# Shaping a minibinder against a DUF4303 protein

The target is a DUF4303 domain-containing protein from Actinomycetes.

Target sequence: MTAAGRGAGSVPEGDVALTAVIAHATRQAVEQLHAEHDGPFCVYALATSGEALRPYLVVTPDGETRWDLPDSPFAVYGDEHLASLEHLFTARGDLFDMSPADAATEHDLRLAAMEAALRALDVEGLFGTGVAREQVLLLVTTLPPDETDAAFARRLNPVGPLLTAWLDEASEGGTSGR

Starting binder: MSERLRRKIEELIEDLKEFMETYPDDPEAQEIIKEFIKEVEETDDEDEVFELFRDLDRKLRSHEGTPDVQVIFWKFYR

A model of the two together, with the target as the first chain:
């Protein structure tokens, strides 16, 4: 048991690099969104398949359709920036070709990198601060969605009415629990 | 096959065909999607539709427009 092993939140060098490239691509897409459209926006989601392929960005306008991710006019927004990640995800291998244990580990590492990327961008202020940030919901979601997206949402977002509303109204298996 | 599942499959196929009309000039990707459509038309089991989609998703991963296809399947799932 070493000090290097006690960092439960630490990301290995390879995962740090994956997080950085996902964050960079996502930042470019979000900055393009903000430059081209007035908002306000509610959900910013990194979405992927159940096989943890490279992510794509879905954003929703605030308002009545804020939970309608697949119908959003900003579904798959700025994808030229995230498409650049394809070769990096392919180079890590296809989960289909891995043992079940290796596939589960790689799946979790990729989703953790997507979460860490959104967290890093949030720290940079990309999604606003203070009251403005409280009107934004950050998600990592898979297709099909399952209860893990509620866990990501709880870690990425402040406790408050917006997160509660999403957990009650839209999340696959989440309850707003206190 | 239930009427609800049949209708969902028909909507999925319609959305994929509409997407293919605007899809970049990629004959290989179009053929992959056409084969999926043929397979899903013969399906009467929702779990089988999901497995067919996993195969579609794998085959398209290197092609432009793959996220759009995933979004279309998201509508089927919900």
């Amino acid at each position: 048991m070493t000090a290097a092993g006690r960092g439960a939140g630490s990301v290995p060098e390879g995962d740090v690099a994956l997080t950085a490239v996902i964050a960079h691509a996502t930042r470019q897409a979000v900055e393009q969104l903000h430059a081209e459209h007035d908002g306000p926006f509610c959900v910013y989601a990194l979405a992927t398949s159940g096989e943890a392929l490279r992510p794509y960005l879905v954003v929703t306008p605030d308002g009545e359709t804020r939970w309608d991710l697949p119908d959003s006019p900003f579904a798959v927004y700025g994808d030229e920036h995230l498409a650049s990640l394809e070769h990096l995800f392919t180079a890590r291998g296809d989960l289909f070709d891995m043992s079940p244990a290796d596939a589960a580990t790689e799946h979790d590492l990729r989703l953790a990198a997507m979460e860490a990327a959104l967290r890093a961008l949030d720290v940079e202020g990309l999604f606003g601060t203070g009251v403005a940030r409280e009107q934004v919901l950050l998600l990592v979601t898979t297709l099909p969605p399952d209860e893990t997206d509620a866990a990501f949402a709880r870690r990425l977002n402040p406790v408050g009415p917006l997160l509660t509303a999403w957990l009650d109204e839209a999340s696959e298996g989440g309850t707003s629990g206190r | 096959m239930s009427e609800r599942l049949r209708r969902k499959i028909e909507e999925l196929i319609e959305d994929l065909k509409e997407f293919m009309e605007t899809y970049p000039d990629d004959p290989e990707a179009q053929e992959i999607i056409k084969e999926f459509i043929k397979e899903v038309e013969e399906t009467d089991d929702e779990d089988e539709v999901f497995e067919l989609f996993r195969d579609l998703d794998r085959k398209l991963r290197s092609h432009e427009g793959t996220p759009d296809v995933q979004v279309i399947f998201w509508k089927f799932y919900r």

All structures and binding effects described here come from calculation, and none has been measured.

## Binder helices 3 and 4

Problem: In binder helix 3, Asp57 hydrogen-bonds to target Ser49, while loop residue Glu64 has no lasting partner. What does Asp57Ser + Glu64Asp do?

Solution: The step is computed to be neutral, so the starting binder remains the working design. Ser57 only grazes target Phe96 and Asp64 stays free, suggesting the hydrogen bond is dispensable.

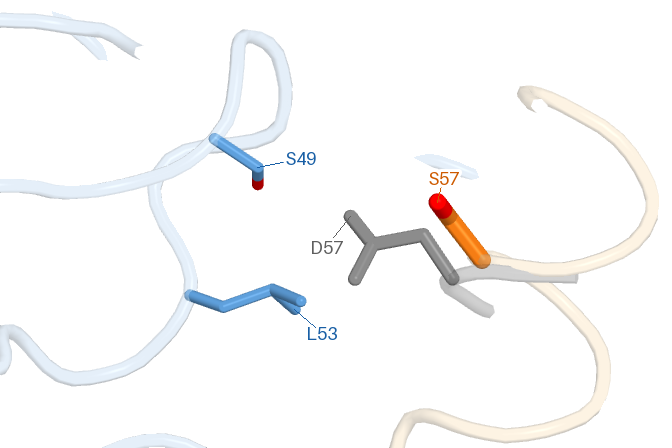
Asp57Ser near target Ser49 and Leu53, with the old side chain gray, the new one orange and target residues blue. These views use one predicted model apiece and draw its polar contacts as dashes; the text follows the consensus of the predictions, so the two can differ.

Problem: Binder Trp74, in helix 4, rests against target Leu69, Pro70, Thr141 and Leu143; Pro24 makes no steady contact. How does Pro24Lys + Trp74Met fare?

Solution: The calculation strongly disfavors it, and the binder can no longer be placed reliably. Flexible methionine may be a poor substitute for a broad ring on this largely nonpolar patch.

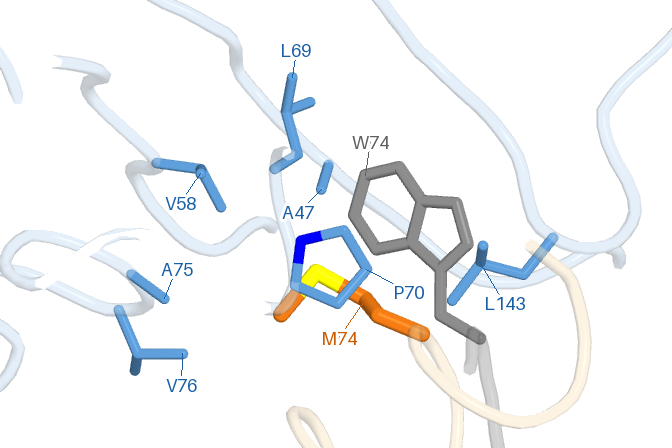
Trp74Met with target Leu69, Pro70 and Leu143.

Problem: Binder loop residue Ser62 brushes target Glu86. What if the same Trp74 change comes with it, as Ser62Ala + Trp74Met?

Solution: This is computed to be highly unfavorable, again with no trustworthy placement. Losing tryptophan is the common factor and likely cause, though that change is never tested alone.

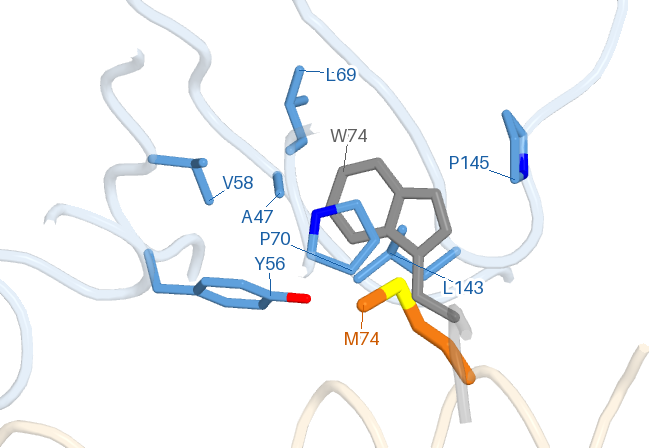
Trp74Met with target Ala47, Val58 and Leu69.

Problem: In helix 4, binder Pro67 lies against target Tyr56 and Val76, while Gln30 has no stable contact. What comes of Gln30Asn + Pro67Ala?

Solution: The pair is strongly disfavored by the calculation. Ala67 only skims target Arg54, Val76 and Asp79, and binder Asp57 and Arg78 lose their polar links. The binder may have shifted, but neither change can be singled out.

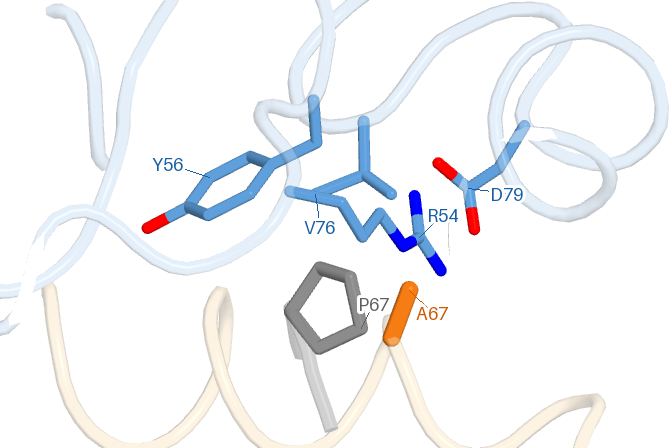
Pro67Ala with target Arg54, Tyr56, Val76 and Asp79.

## Around target Phe96, Leu143 and Pro144

Problem: Binder Arg78 forms a salt bridge with target Asp71, and Phe50 in helix 3 has no steady partner. Does Phe50Tyr + Arg78Lys matter?

Solution: The calculation finds little difference, and the working design stands. Tyr50 meets target Pro144, while Lys78 loses the bridge and merely brushes target Asp68 and Pro70. The effects may be small or may cancel.

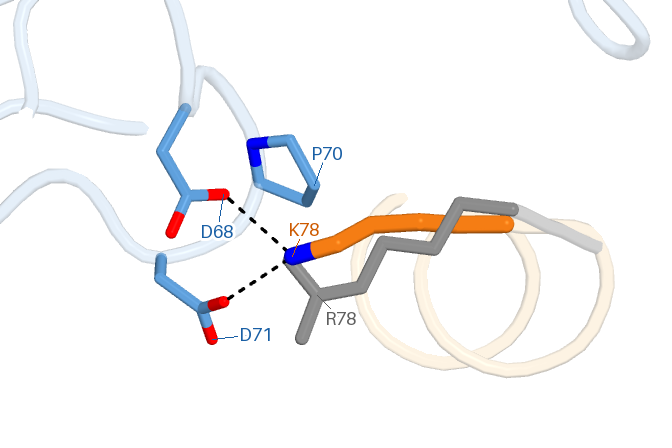
Arg78Lys with target Asp68, Pro70 and Asp71.

Problem: Binder Arg58, in helix 3, leans on target Phe96, and Phe50 is still unengaged. What about Phe50Arg + Arg58Asp?

Solution: The step is computed to be unfavorable. Neither new residue holds a contact, and binder Asp57 loses its hydrogen bond. Short, negative aspartate probably cannot cover an aromatic ring as arginine does.

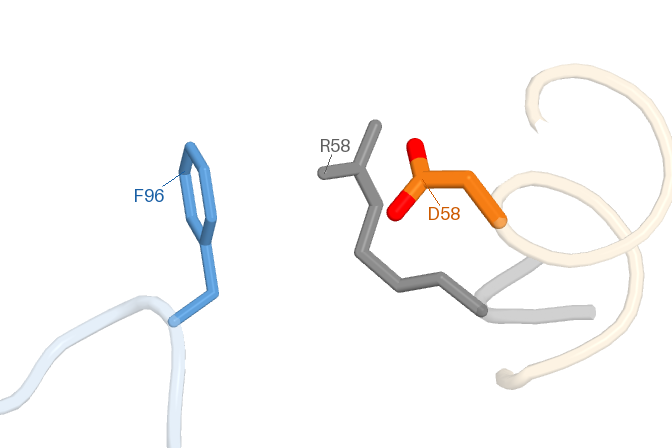
Arg58Asp with target Phe96.

Problem: Binder Asp57 still bonds to target Ser49, and Ser62 grazes target Glu86. What follows from Asp57Thr + Ser62Asp?

Solution: Favored by the calculation, this becomes the working design. Thr57 settles against target Phe96, and binder Arg54 and Val71 gain packing with target Glu51 and Ala75. Threonine's methyl group plausibly suits the ring, perhaps outweighing the like charges of Asp62 and target Glu86.

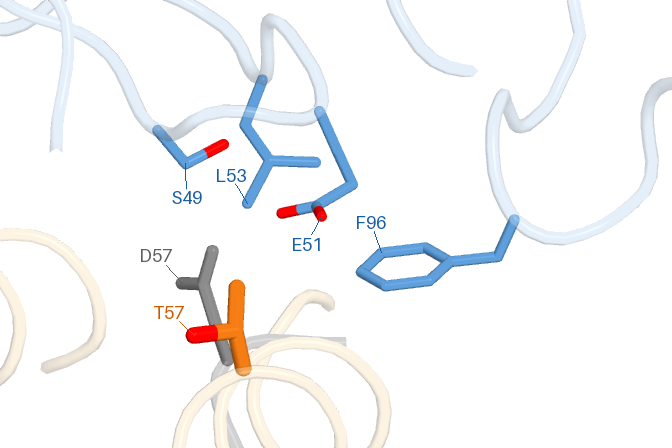
Asp57Thr with target Ser49, Glu51, Leu53 and Phe96.

Problem: Binder Phe53, in helix 3, lightly touches target Leu143; Gln70, in helix 4, contacts target Tyr56 and Leu143. How does Phe53Thr + Gln70Met compare?

Solution: The calculation disfavors it. Met70 lies against target Ser49 and Tyr56, but Thr53 makes no lasting contact and binder Thr57 leaves target Phe96. The smaller residue at 53 may loosen the local packing.

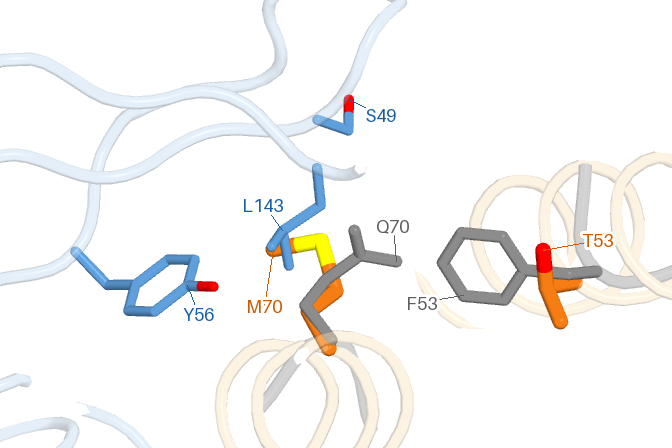
Gln70Met + Phe53Thr with target Ser49, Tyr56 and Leu143.

Problem: Binder Arg54, in helix 3, forms a salt bridge with target Glu51, and Pro67 sits against target Tyr56 and Val76. What does Arg54Gln + Pro67Ala bring?

Solution: It is computed to be favorable and is carried forward. Gln54 stays against Glu51 while binder Arg58 takes over the bridge, and Ala67 keeps proline's partners. Binder Thr57 and Arg61 leave target Phe96, with Arg61 gaining target Glu86. Since Ala67 also appeared in a disfavored step, its effect seems to depend on context.

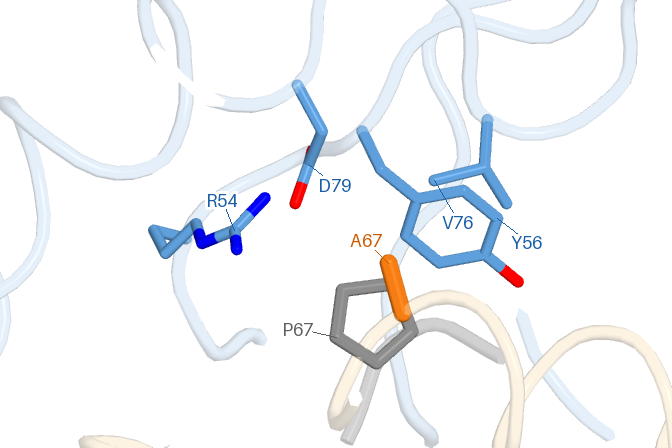
Pro67Ala with target Arg54, Tyr56, Val76 and Asp79.

## Helix 4 and the loop before it

Problem: Binder Phe50 now touches target Pro144, and Trp74 spans target Ala47, Val58, Leu69, Pro70, Thr141 and Leu143. What is the effect of Phe50Val + Trp74Phe?

Solution: The step is disfavored by the calculation. Val50 keeps Pro144, but Phe74 misses Ala47 and Val58, and binder Gln70 loses a hydrogen bond to the target Ser49 backbone. The smaller ring probably underfills the site.

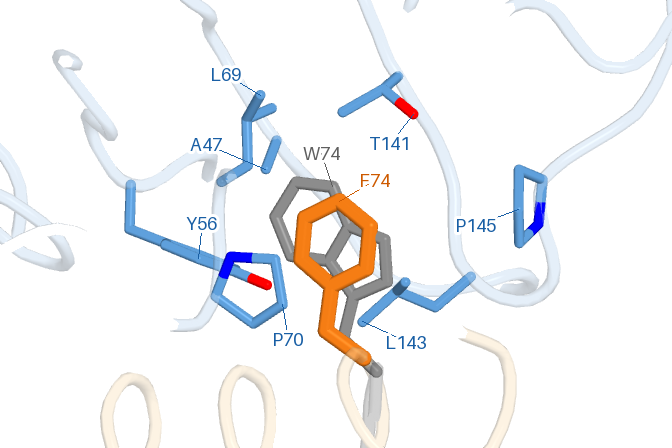
Trp74Phe with target Ala47, Leu69, Pro70, Thr141 and Leu143.

Problem: In helix 4, binder Asp68 contacts target Val76, while Gln70 bonds to the target Ser49 backbone and lies against Tyr56. What happens with Asp68Leu + Gln70Thr?

Solution: The result is computed to be very unfavorable. Leu68 keeps Val76, but Thr70 bonds to Tyr56 instead of Ser49, and binder Val71 loses target Ala75. Threonine may be too short to reach the backbone.

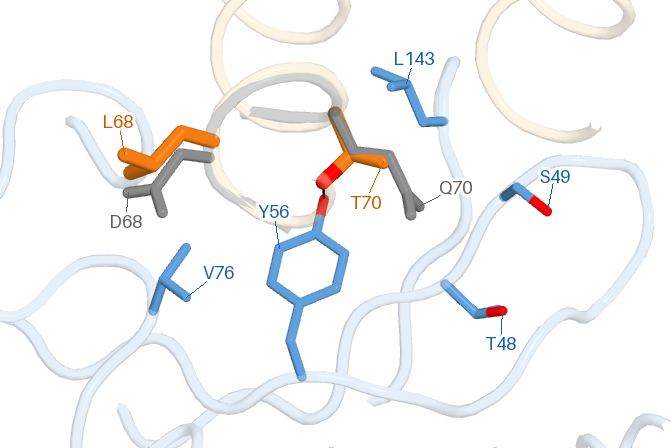
Gln70Thr + Asp68Leu with target Ser49, Tyr56 and Val76.

Problem: Binder Ile32, in helix 2, has no steady target contact, and Asp62 skims target Glu86. How is Ile32Asp + Asp62Glu judged?

Solution: The calculation favors it, making it the working design. The new residues engage the target no more than the old. Binder Gln54 gains target Gly50, while binder Arg58, Asp68 and Val71 lose some packing. These contacts do not explain the gain.

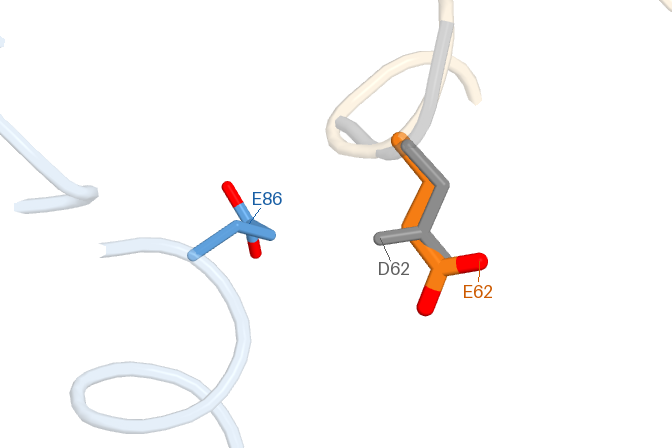
Asp62Glu with target Glu86.

Problem: Binder loop residue Arg61 touches target Leu53 and Glu86 and bridges to Asp94. Binder Lys75, in helix 4, touches target Pro70 and bridges to Asp71. What of Arg61Pro + Lys75Arg?

Solution: This is strongly disfavored by the calculation. Arg75 keeps lysine's contacts and adds a hydrogen bond to the Pro70 backbone, whereas Pro61 loses its bridge and hardly reaches the target. Proline, uncharged and restrictive for the backbone, is the likelier cause.

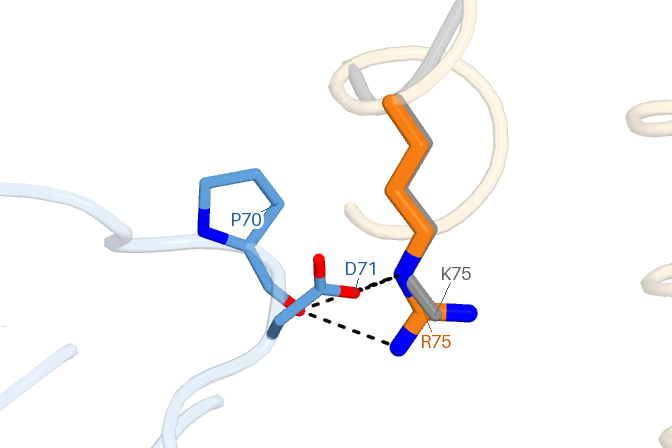
Lys75Arg with target Pro70 and Asp71.

Problem: Binder Phe50 covers target Leu143 and Pro144, and Gln70 still bonds to the target Ser49 backbone. Where does Phe50His + Gln70Glu lead?

Solution: It is computed to be markedly unfavorable. His50 loses Leu143, and Glu70 retains only target Tyr56. Charged glutamate cannot donate a hydrogen bond as glutamine does, and histidine is more polar than phenylalanine, so both may contribute.

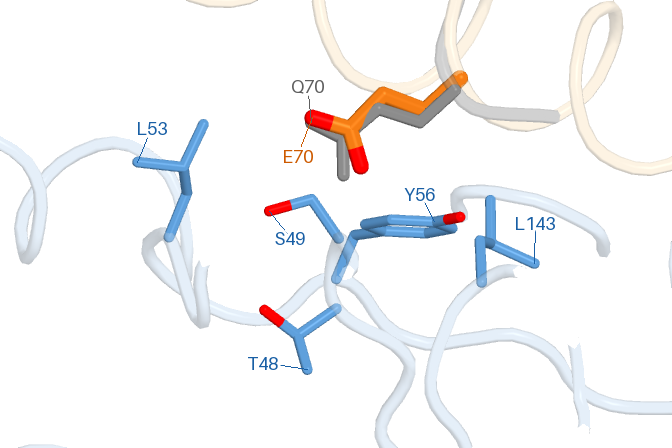
Gln70Glu with target Ser49, Tyr56 and Leu143.

Problem: Binder Phe53 grazes target Leu143, and Arg61 bridges to target Asp94. How does Phe53Arg + Arg61Lys turn out?

Solution: The calculation disfavors the pair. Lys61 keeps the bridge and bonds to target Thr90, and Arg53 bridges to target Glu51, but binder Phe50 loses target Leu143 and Pro144. The added polar links apparently cannot replace that nonpolar packing.

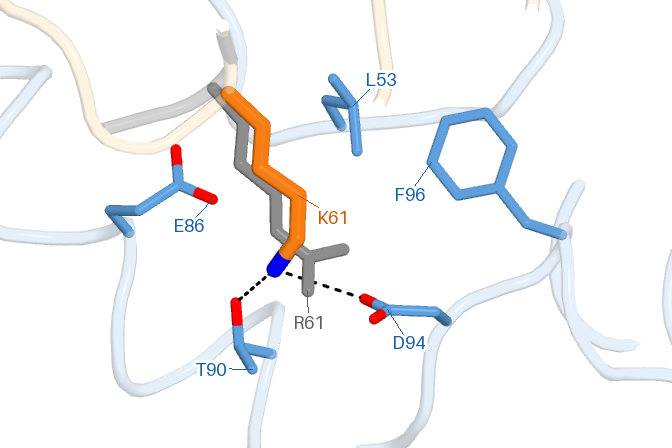
Arg61Lys with target Leu53, Thr90 and Asp94.

## Facing target Asp71, Asp79 and Glu51

Problem: Binder Glu64 brushes target Asp79, while Lys75 pairs with target Asp71 beside Pro70. What does Glu64Tyr + Lys75Ala do?

Solution: The step is computed to be highly unfavorable, leaving the binder's position uncertain. Alanine cannot form the salt bridge, a plausible cause, though Tyr64 may share responsibility.

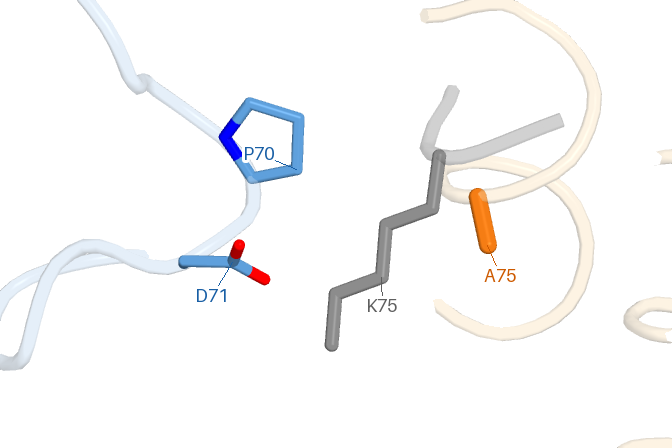
Lys75Ala with target Pro70 and Asp71.

Problem: Binder Gln54 lies against target Gly50 and Glu51, and Ala67 against target Tyr56 and Val76. What if Gln54Arg + Ala67Pro restores the original residues?

Solution: The reversal is strongly disfavored by the calculation. Pro67 keeps the same partners, while Arg54 touches target Phe96 and reclaims the Glu51 bridge from binder Arg58. Binder Phe50 loses target Leu143, so the arginine may seat helix 3 less well.

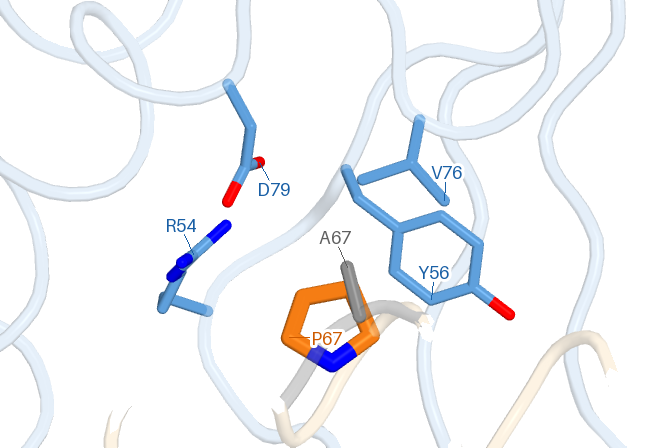
Ala67Pro with target Arg54, Tyr56, Val76 and Asp79.

Problem: Binder Gln54 again starts beside target Gly50 and Glu51, with Glu64 near target Asp79. How does Gln54Tyr + Glu64Gln fare?

Solution: It is computed to be very unfavorable. Tyr54 finds no stable contact, Gln64 only grazes target Glu86, and binder Phe50 loses target Leu143. A bulky ring may fit poorly where glutamine sat.

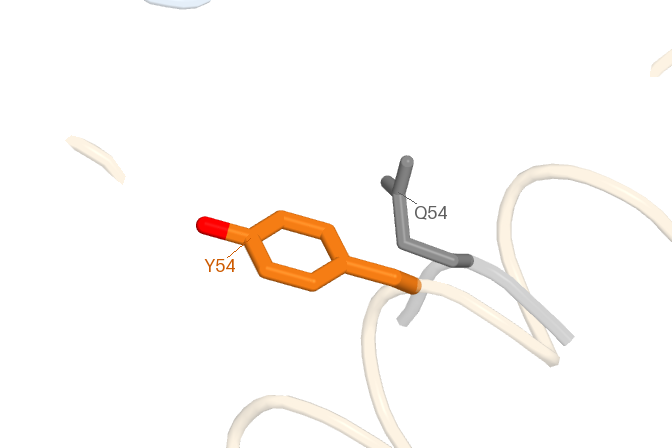
Gln54Tyr, with the old binder laid onto the new pose and no target residue close enough to draw.

## What the target wants

The best design carries Ile32Asp + Arg54Gln + Asp57Thr + Ser62Glu + Pro67Ala. It is strongly favored over the start by the calculation, with a confidently predicted interface.

Final binder: MSERLRRKIEELIEDLKEFMETYPDDPEAQEDIKEFIKEVEETDDEDEVFELFQDLTRKLREHEGTADVQVIFWKFYR

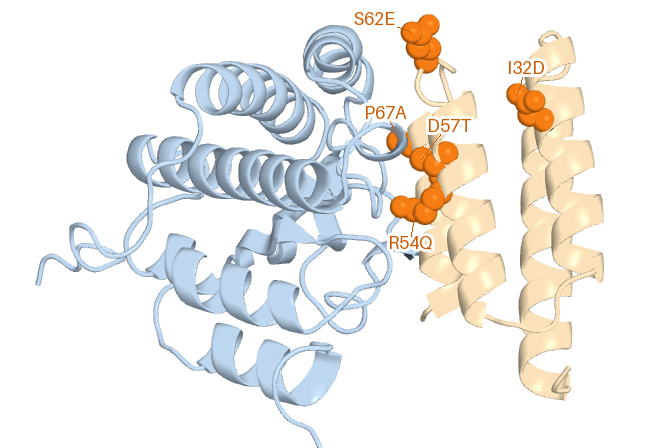
The final complex, with the target pale blue, the binder pale orange and side chains that differ from the start as orange spheres.

Because changes came in pairs, individual preferences are inferences. The predictions favor a large aromatic anchor, binder Trp74, against target Ala47, Val58, Leu69, Pro70, Thr141 and Pro145. Binder Phe50 and Tyr77 cover target Leu143 and Pro144, with Phe53 best retained nearby. Compact binder Ala67 and Val71 meet target Tyr56, and Gln70 supplies a neutral amide for the target Ser49 backbone.

The predictions also favor positive binder residues opposite the target's acids: Arg58 at Glu51, Arg61 at Asp94, and Lys75 at Asp71, where Arg78 seems more replaceable. In helix 3, they prefer uncharged Gln54 beside target Gly50 and Glu51, together with Thr57.

The calculations argue against shrinking binder Trp74, replacing Gln70, putting arginine or tyrosine at 54, or removing the positive charge at 58, 61 or 75. Extra salt bridges are no reliable route to better predicted binding when nonpolar packing is lost along the way.